A glutamate on a short helix, with a lysine in the loop just beyond it, marks the site studied here on small ribosomal subunit protein uS9 of Mycoplasmoides gallisepticum. The binder is an antibody Fv. Every structure and every effect on binding described here is computed, not measured.

Target sequence: MAVVTFKGLGRRKSSTALVKLTPGSGKLVINNRKAEDYFPNKIVIQDMRQPLEVTKTASIYDINVVVNGGGFTGQAGAIRLGIARALVNMNPELKKQLKQHKLVTRDARVKERKKFGLYGARRAPQFTKR

Starting design: VH: EVQLVQSGAEVKKPGSSVKVSCKASGYTILTYYTSWVRQAPGQGLEWMGEIFRRFNLIYYAQKFQGRVTITADESTSTAYMELSSLRSEDTAVYYCARDDVILGVFDYWGQGTLVTVSS VL: NFMLTQPHSVSESPGKTVTISCTRSSGSIGSTNLQWYQQRPGSAPTTVIYRGSERPSGVPDRFSGSIDSSSNSASLTISGLKTEDEADYYCQSLDINLKSDVFGGGTKLTVL

This is the structural model for those sequences.
């Protein structure tokens, strides 16, 4: 019953994207719409998918995105970063390759939260048990 | 409309090199993969490699690593495949094909270029 | 790395249905997308199925594709065979480890 998923959070300007990767065929859905219906420019969609092409994982995951805030440019950047972070979450060895293409950076807010947030509510430790 | 037009047939001697061109029209070559696939007489399709210029990605089949060079010139909208150290078993029709990054399929193919390697 | 194995040839009469198989030697056939290409004599290949079962615009709905995880194979099914369907058919998938596309050996379809 459990579906193996990998998540990544991306922020760009005032946009926030939560990305979920599940086994699939490479279909990209954004806010319950096909990517081609959400973004009018096919080049933008290609740019968001760049982490998948760099890692040659484009055909093995379906990508589900919940994104809010900002305009198309900020949202597209947030989505691309979210995809890259989900891939690193799936396989940490991809981080080096993605950094070389400037597709993943440290999130200063995540680093700050990690430094101070150990006493907050505990999440289910899906990734800590792998 | 989308078209891929390849250079003409070539006859080559063993040990030499061949460079096949693939001119794209009706789209920007930068935003699609251009892949190279060959077919020896009476045989099946064999993938050689591909280039995606917008992301600076080049991939080669292991069999051809070290002998094949794939390039693209955006100013002329032309991709190239160069195969060196030719042998008789390199006699084949060489195709270029466009791969849609979003769909992941070869949606347009060139007409093919026959390269004959004989002594 | 893996191989995609197809029958060398199949034949069937006009109006009938034929199925061409494509079996993956190692790893799951469902782990990456699978495409089918048609190549008529003297011509470049054209796509008839991508992502296992989807048809490009202009491909008749009598062409269908399926994936069978239990046999680790894909199938191209052509119903209502016409003489113009006589061609070579190739399956293709990505080897993620080698970052390379893999073609099946091809199947010659004869329409008698």
């Amino acid at each position: 019953m459990a579906v193996v998923t990998f998540k990544g959070l991306g922020r760009r300007k005032s946009s926030t994207a939560l990305v979920k990767l599940t086994p699939g065929s490479g279909k990209l859905v954004i806010n319950n719409r096909k990517a081609e219906d959400y973004f009018p420019n096919k080049i933008v969609i290609q740019d968001m998918r760049q982490p998948l092409e760099v890692t040659k994982t484009a055909s093995i995951y379906d990508i589900n995105v919940v994104v809010n805030g900002g305009g198309f440019t900020g949202q597209a950047g947030a989505i691309r970063l979210g995809i890259a972070r989900a891939l690193v979450n799936m396989n940490p060895e991809l981080k080096k390759q993605l950094k070389q293409h400037k597709l993943v950076t440290r999130d200063a807010r995540v680093k700050e939260r990690k430094k101070f947030g150990l006493y907050g509510a505990r999440r289910a430790p899906q990734f800590t048990k792998r | 409309e989308v078209q891929l037009v390849q250079s003409g047939a070539e006859v080559k001697k063993p040990g030499s090199s061949v460079k096949v061109s693939c001119k794209a029209s009706g789209y920007t070559i930068l935003t699609y993969y251009t892949s190279w696939v060959r077919q020896a007489p009476g045989q099946g399709l064999e993938w050689m490699g591909e280039i995606f210029r917008r992301f600076n990605l080049i991939y080669y089949a292991q069999k051809f690593q070290g002998r094949v060079t794939i390039t693209a010139d955006e100013s002329t909208s032309t991709a190239y495949m160069e195969l060196s150290s030719l042998r008789s078993e390199d006699t084949a029709v060489y195709y270029c094909a466009r791969d849609d990054v979003i769909l992941g399929v070869f949606d347009y193919w060139g007409q093919g270029t026959l390269v004959t390697v004989s002594s | 790395n893996f191989m995609l194995t197809q029958p060398h040839s199949v034949s069937e009469s006009p109006g009938k249905t034929v199925t061409i198989s494509c079996t993956r030697s190692s790893g799951s056939i469902g782990s990456t997308n699978l495409q089918w290409y048609q190549q008529r004599p003297g011509s470049a290949p054209t796509t008839v199925i991508y992502r296992g079962s989807e048809r490009p615009s202009g491909v008749p709905d009598r062409f269908s594709g399926s994936i069978d995880s239990s046999s680790n194979s894909a199938s191209l099914t052509i119903s209502g065979l016409k003489t113009e369907d006589e061609a070579d058919y190739y399956c293709q998938s990505l080897d993620i480890n080698l970052k390379s596309d893999v073609f099946g050996g091809g199947t010659k379809l004869t329409v008698l």

Antibody residues carry the prefix HC (heavy chain) or LC (light chain) and are numbered sequentially along each chain. Residues without a prefix belong to the target.

In the starting complex, the glutamate, Glu53, lies among the heavy-chain loops, and the lysine, Lys56, pairs with HC Glu50. The light chain reaches the target loops around Ser25 and Ser59. Each trial modifies the parent, meaning the best design so far, and is judged against it.

## Trial 1: HC I102Y

HC Ile102, in CDR-H3, rests against target Lys42, Ile45 and Gln46. After its substitution by tyrosine, predicted binding deteriorates.

The tyrosine hydrogen-bonds to the Lys42 backbone but leaves Gln46, and the salt bridge between HC Asp100 and Lys42 disappears. The larger ring may fit only at its neighbours' expense. Isoleucine stays.

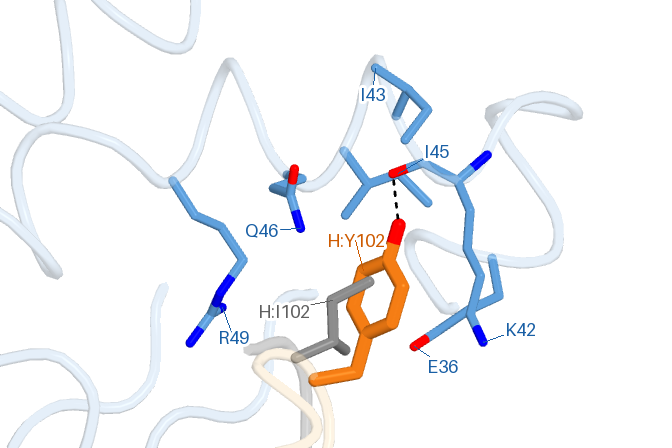
HC I102Y beside target Glu36, Lys42, Ile43, Ile45, Gln46 and Arg49, with the old side chain gray, the new one orange and target residues blue. Throughout, dashed lines are the polar contacts of just the one model drawn; the description keeps to bonds found in a majority of the models.

## Trial 2: HC T31F and HC Y33R

In CDR-H1, HC Thr31 touches target Ile43 and hydrogen-bonds through its backbone to Gln46, while HC Tyr33 lies against Glu53 and hydrogen-bonds to it. Following both substitutions, the antibody is predicted to bind less tightly.

Phenylalanine preserves the threonine's contacts, and arginine forms a salt bridge with Glu53. However, HC Phe55 and HC Tyr59 lose their contacts with that glutamate, which may outweigh the new bridge. Neither substitution can be blamed alone, and both are dropped.

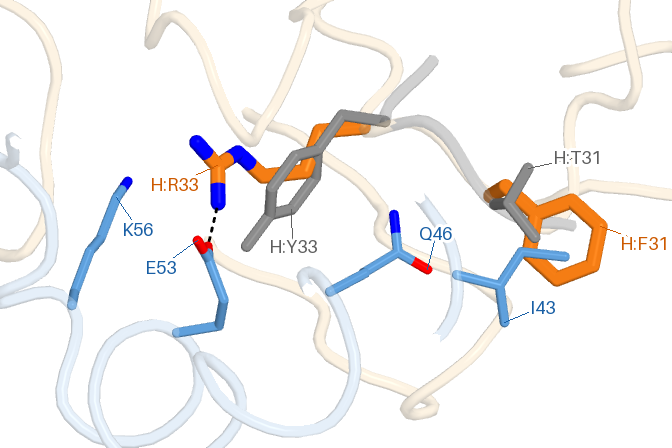
HC T31F and HC Y33R with target Ile43, Gln46, Glu53 and Lys56.

## Trial 3: HC Y59E

HC Tyr59, in CDR-H2, hydrogen-bonds to the backbone of target Glu53 and leans on Lys56. Per the model, glutamate here probably impairs recognition.

The new side chain only grazes Lys56. An opposite charge apparently cannot replace a ring that covers the lysine while its hydroxyl reaches the backbone. The parent is retained.

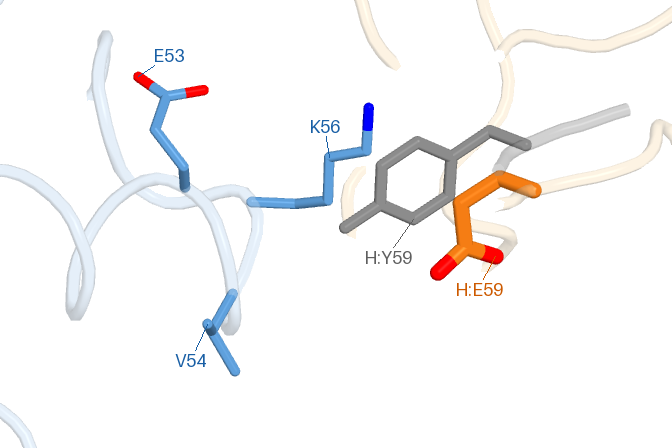
HC Y59E with target Glu53, Val54 and Lys56.

## Trial 4: LC I96F

LC Ile96, in CDR-L3, makes only glancing contact with target Lys56. With phenylalanine here, the antibody is expected to bind about as avidly as the parent.

The ring settles on Ile60, and LC Arg51 gains hydrogen bonds to the backbone of Ser25 and Gly26, while HC Phe55 leaves Asp47. Added contacts need not bring a net benefit, and the substitution is not kept.

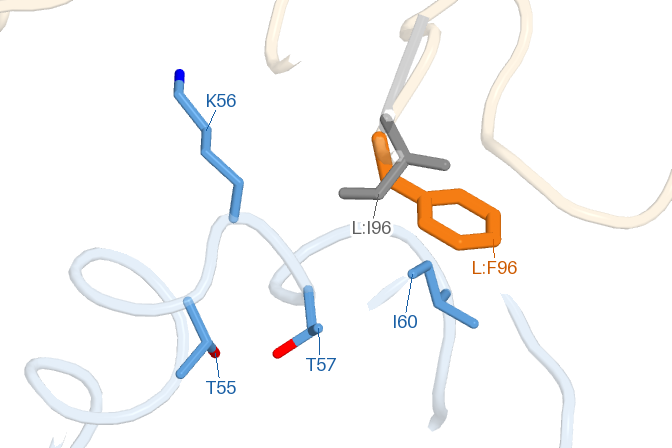
LC I96F with target Thr55, Lys56, Thr57 and Ile60.

## Trial 5: HC R54V

HC Arg54, in CDR-H2, forms a salt bridge with target Asp47. After its substitution by valine, computed binding deteriorates sharply.

The complex can no longer be modelled reliably, so no new contacts can be described. Valine has neither the reach nor the charge to pair with Asp47, suggesting that the arginine helps anchor the antibody. Arginine stays.

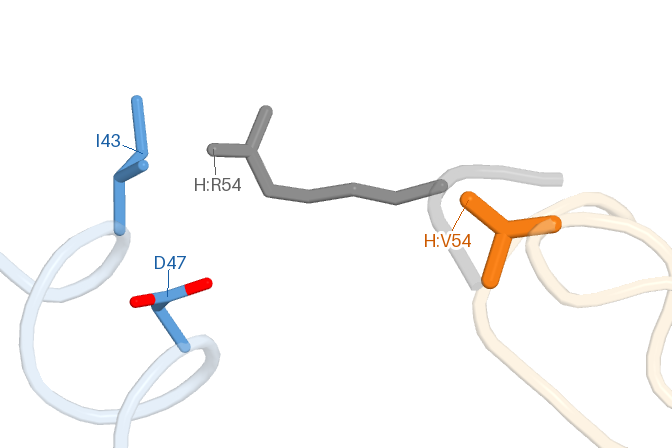
HC R54V with target Ile43 and Asp47.

## Trial 6: LC N33P and LC D101Y

LC Asn33, in CDR-L1, touches target Ser25 and Ser59 and hydrogen-bonds to the Ser25 backbone. LC Asp101, in CDR-L3, has no lasting target contact. Following both substitutions, the antibody is predicted to bind more tightly.

Proline keeps only the Ser59 contact, and tyrosine brushes Lys56. HC Thr31 gains packing against Gln46 and LC Lys99 against Thr55, while CDR-H3 gives up contacts with Lys42 and Ile45. Proline may stiffen its loop, or tyrosine may remove a poorly placed charge, but their contributions cannot be separated. Both pass into the new parent.

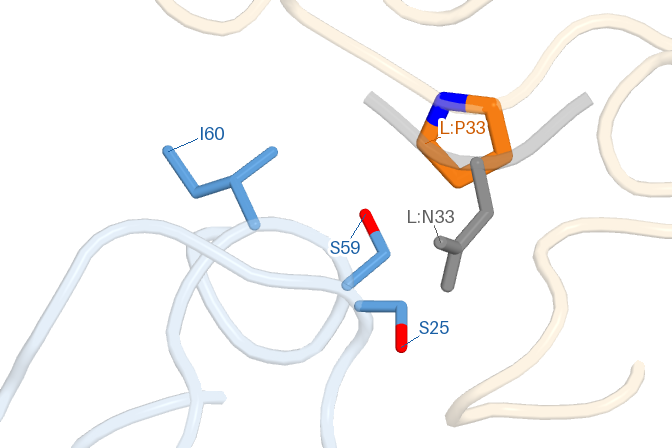
LC N33P with target Ser25, Ser59 and Ile60.

## Trial 7: HC Y32D and LC R51Q

In this parent, HC Tyr32 of CDR-H1 hydrogen-bonds to target Lys42, and LC Arg51 of CDR-L2 to the Ser25 backbone. According to the model, substituting both probably impairs recognition.

Aspartate makes no persistent contact, and glutamine scarcely reaches Ser25. Losing either hydrogen bond could account for the decline, despite a new salt bridge from HC Asp99 to Lys56. The pair is discarded.

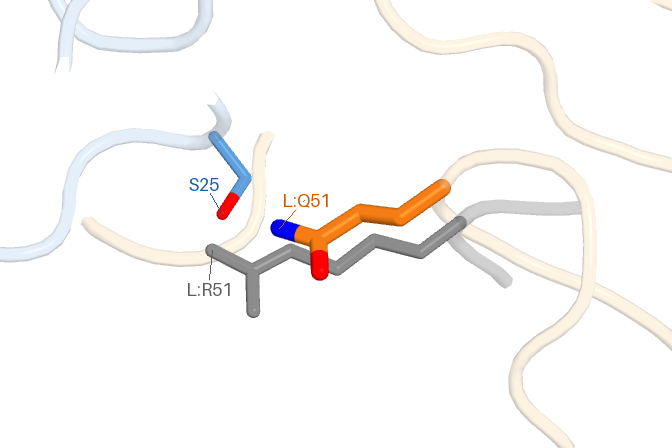
LC R51Q with target Ser25.

## Trial 8: HC Y33A

HC Tyr33 hydrogen-bonds to target Glu53. With alanine in its place, the antibody is expected to bind about as avidly as the parent.

Alanine does not engage the target, but HC Phe52 now lies against Glu53 and may compensate. The tyrosine's hydrogen bond appears dispensable. With no gain, the parent stands.

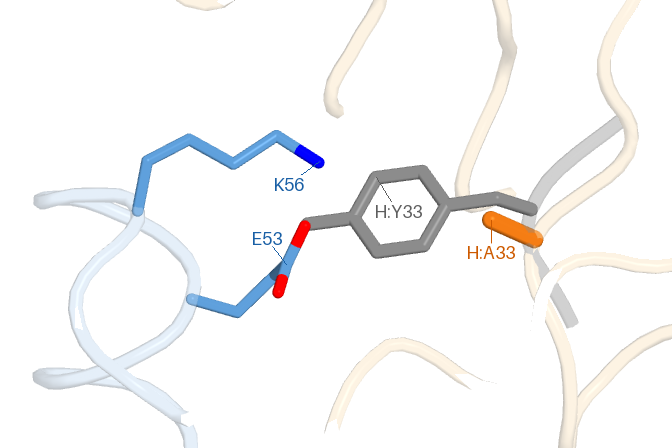
HC Y33A with target Glu53 and Lys56.

## Trial 9: HC V101P

HC Val101, in CDR-H3, sits against target Glu53. After its substitution by proline, predicted binding improves.

Proline itself only skims Glu53 and Ala58, but HC Ile102 now meets Gly26, and LC Arg51 hydrogen-bonds to the Ser59 backbone. Because proline restricts backbone rotation, it may hold the loop in a shape that suits the site. This variant becomes the parent.

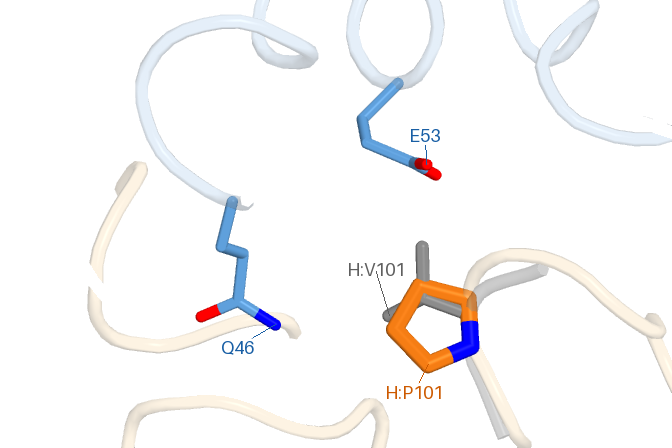
HC V101P with target Gln46 and Glu53.

## Trial 10: HC P101R

HC Pro101, in light contact with target Glu53 and Ala58, now gives way to arginine. Following this substitution, the antibody is predicted to bind far less tightly.

Arginine forms a salt bridge with Glu53 but brings its positive charge close to Lys56. HC Thr31, HC Phe55 and HC Tyr59 also lose packing contacts. Repulsion, bulk and lost loop rigidity may all contribute. Proline stays.

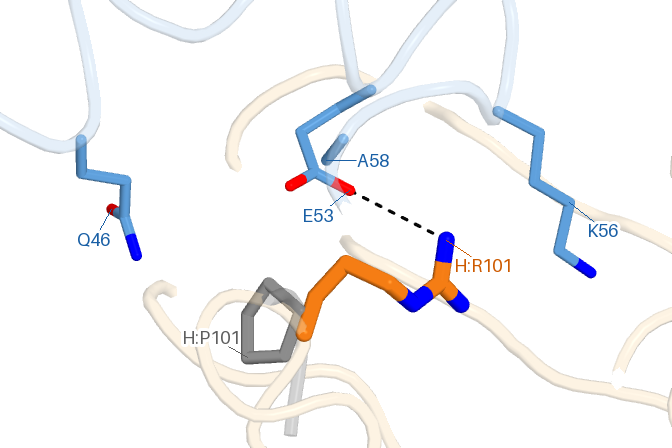
HC P101R with target Gln46, Glu53, Lys56 and Ala58.

## Trial 11: HC Y33A and LC S31R

HC Tyr33 still hydrogen-bonds to target Glu53, and LC Ser31, in CDR-L1, just reaches Ile60. Per the model, substituting both probably leaves recognition intact.

Arginine touches Ile60 as faintly as serine does, and HC Phe52 again meets Glu53 when the tyrosine is gone. New contacts from HC Leu30 and HC Arg53 to target Lys129 bring no evident advantage. Neither substitution is kept.

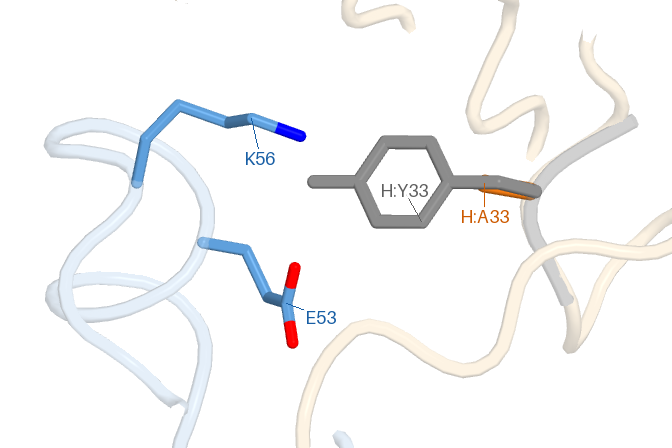
HC Y33A with target Glu53 and Lys56.

## Trial 12: HC L103I

HC Leu103, in CDR-H3, has no stable contact with the target. The isoleucine variant is expected to bind about as avidly as the parent.

Isoleucine also stays clear of the target, which probably explains the tolerance, although HC Ile102 and LC Arg51 lose contacts. Leucine is retained.

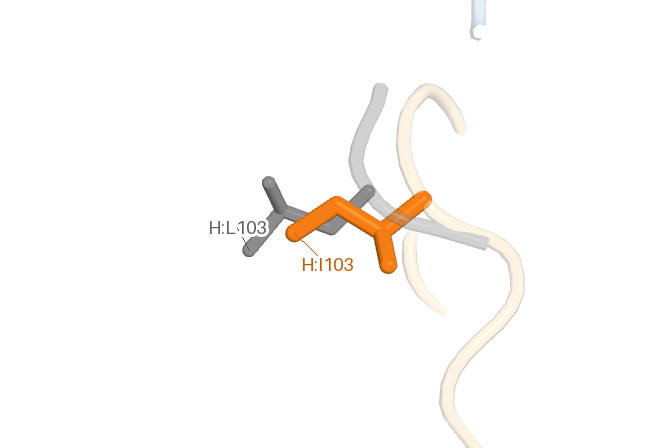
HC L103I, with no target residue near enough to be drawn.

## Trial 13: HC Y33A

The hydrogen bond from HC Tyr33 to target Glu53 is removed again, now by a single substitution in the parent carrying HC Pro101. Computed binding remains comparable.

Once more HC Phe52 meets Glu53, and HC Tyr59 loses its bond to the Glu53 backbone. Tolerance of alanine thus does not depend on LC S31R. The parent is unchanged.

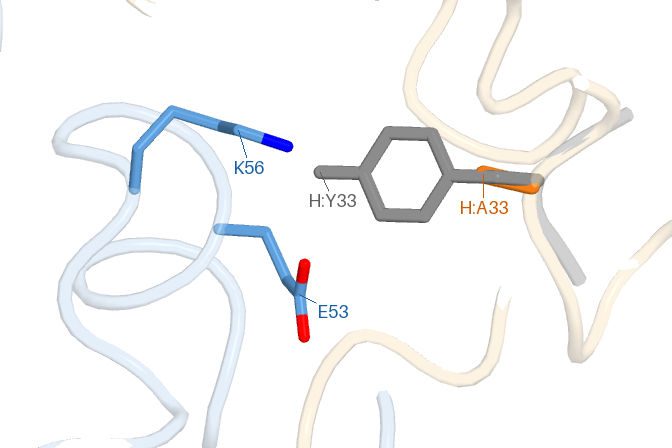
HC Y33A with target Glu53 and Lys56.

## Trial 14: HC L103Y

HC Leu103, which lacks a regular target partner, is replaced by tyrosine. Following this substitution, the antibody is predicted to bind about as tightly as the parent.

Tyrosine hydrogen-bonds to the Ser25 backbone, but LC Arg51 no longer rests on Ser25, nor HC Ile102 on Gly26. Gains and losses plausibly cancel, and leucine stays.

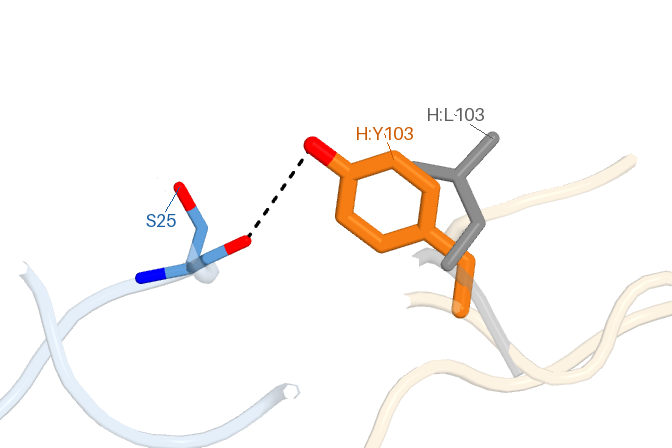
HC L103Y with target Ser25.

## Trial 15: HC T31D and HC Y33K

HC Thr31 lies against target Gln46 and hydrogen-bonds to it through its backbone, while HC Tyr33 bonds to Glu53. In the model, this pair of substitutions probably impairs recognition severely.

Aspartate keeps the backbone bond but not the packing, and lysine forms a salt bridge with Glu53. HC Phe52 and HC Phe55 leave Gln46, and HC Arg54 loses its bridge to Asp47. Trial 5 suggests that this last loss matters, though either substitution could cause it. Both are dropped.

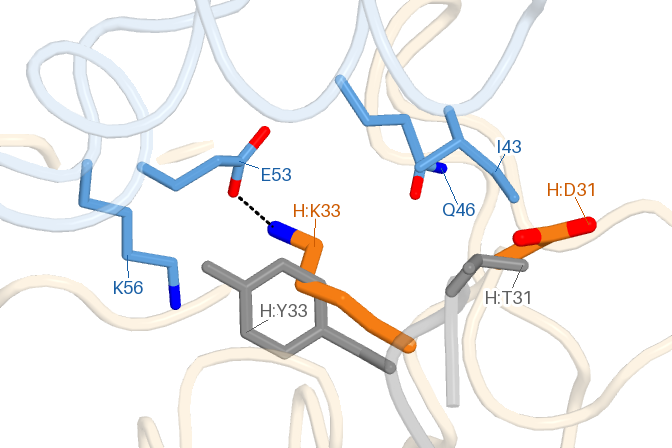
HC T31D and HC Y33K with target Ile43, Gln46, Glu53 and Lys56.

## Trial 16: LC Y101K

LC Tyr101 lies at the edge of contact with target Lys56. With lysine here, the antibody is expected to bind less avidly than the parent.

Two positive charges now sit close together, LC Leu94 loses its packing against Lys56, and HC Thr31 releases Gln46. Repulsion is a likely cause. Tyrosine is retained.

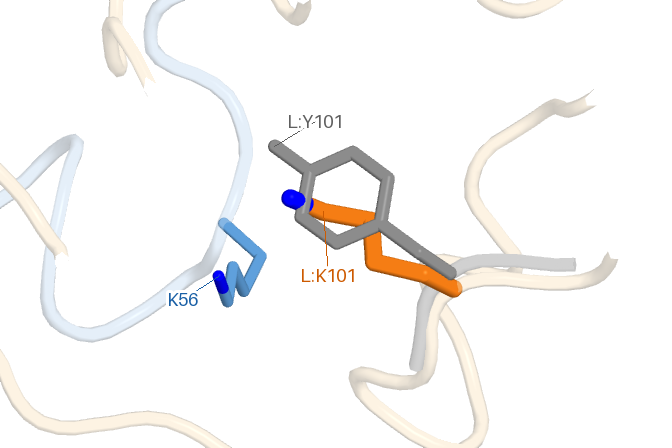
LC Y101K with target Lys56.

## Trial 17: HC Y32D

HC Tyr32 only grazes target Lys42 in the current parent. After its substitution by aspartate alone, predicted binding improves slightly.

Aspartate has no lasting target contact, and the only gain is packing of HC Tyr33 against Glu53, so the contacts explain little. The result points to LC R51Q as the liability in trial 7, although the parents differ. HC Y32D is carried forward.

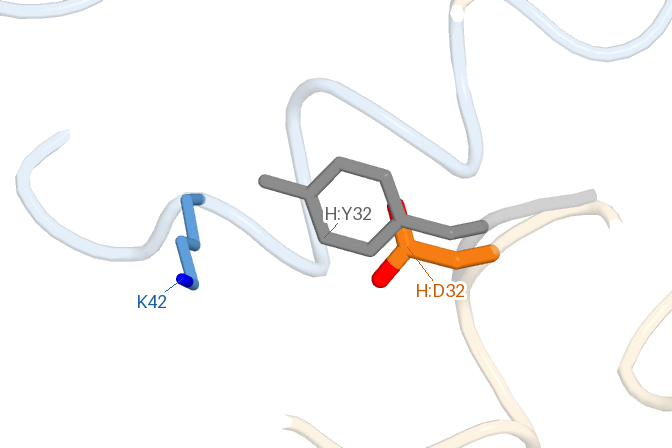
HC Y32D with target Lys42.

## Trial 18: HC L57I

HC Leu57, in CDR-H2, covers target Glu53 and Val54. Following its substitution by isoleucine, the antibody is predicted to bind about as tightly as the parent.

Isoleucine covers the same residues, suggesting that either aliphatic shape serves. The parent keeps leucine.

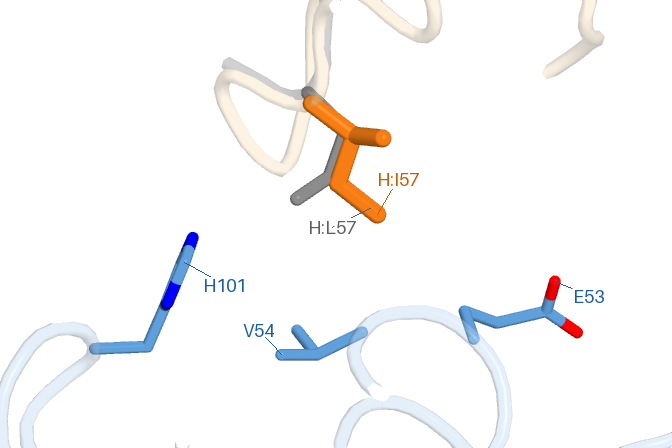
HC L57I with target Glu53, Val54 and His101.

## The resulting design and the site's preferences

The best design overall comes from trial 17 and carries HC Y32D, HC V101P, LC N33P and LC D101Y. It is predicted to bind far better than the starting design, and its interface is modelled with confidence.

Final design: VH: EVQLVQSGAEVKKPGSSVKVSCKASGYTILTDYTSWVRQAPGQGLEWMGEIFRRFNLIYYAQKFQGRVTITADESTSTAYMELSSLRSEDTAVYYCARDDPILGVFDYWGQGTLVTVSS VL: NFMLTQPHSVSESPGKTVTISCTRSSGSIGSTPLQWYQQRPGSAPTTVIYRGSERPSGVPDRFSGSIDSSSNSASLTISGLKTEDEADYYCQSLDINLKSYVFGGGTKLTVL

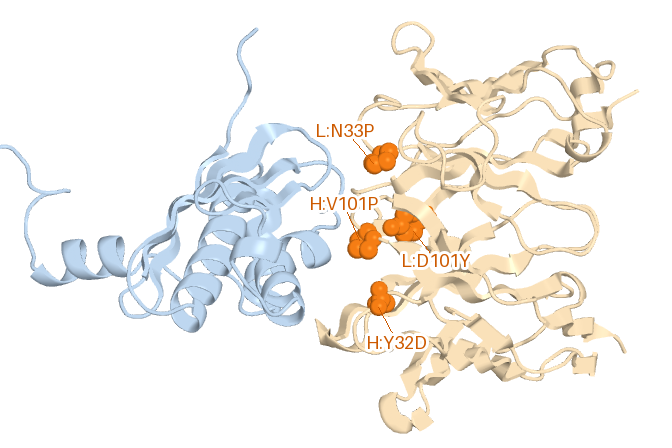
The whole final complex, with the target pale blue, the binder pale orange and side chains that differ from the start as orange spheres.

The predictions favor an interface built around CDR-H2. They support arginine at HC 54 to reach target Asp47, and tyrosine at HC 59 to cover Lys56 and bond to the nearby backbone. HC 57 accepts leucine or isoleucine over Glu53 and Val54. HC Phe52 and HC Phe55 line the helix and HC Glu50 pairs with Lys56, though these three are untested.

Around this core, the predictions favor proline at HC 101, isoleucine over tyrosine at HC 102, and LC Pro33 together with LC Tyr101. Aspartate is slightly preferred at HC 32, and LC Arg51 is probably worth keeping near Ser25 and Ser59. HC 103, LC 31 and LC 96 tolerate the substitutions tried, and HC 33 accepts alanine.

Besides the loss of HC Arg54, the chief thing to avoid is added positive charge near Glu53 and Lys56. Every variant with arginine or lysine at HC 33, HC 101 or LC 101 is predicted to bind less well, even when a salt bridge forms. With a lysine so close by, this glutamate appears best met by neutral side chains that pack around it.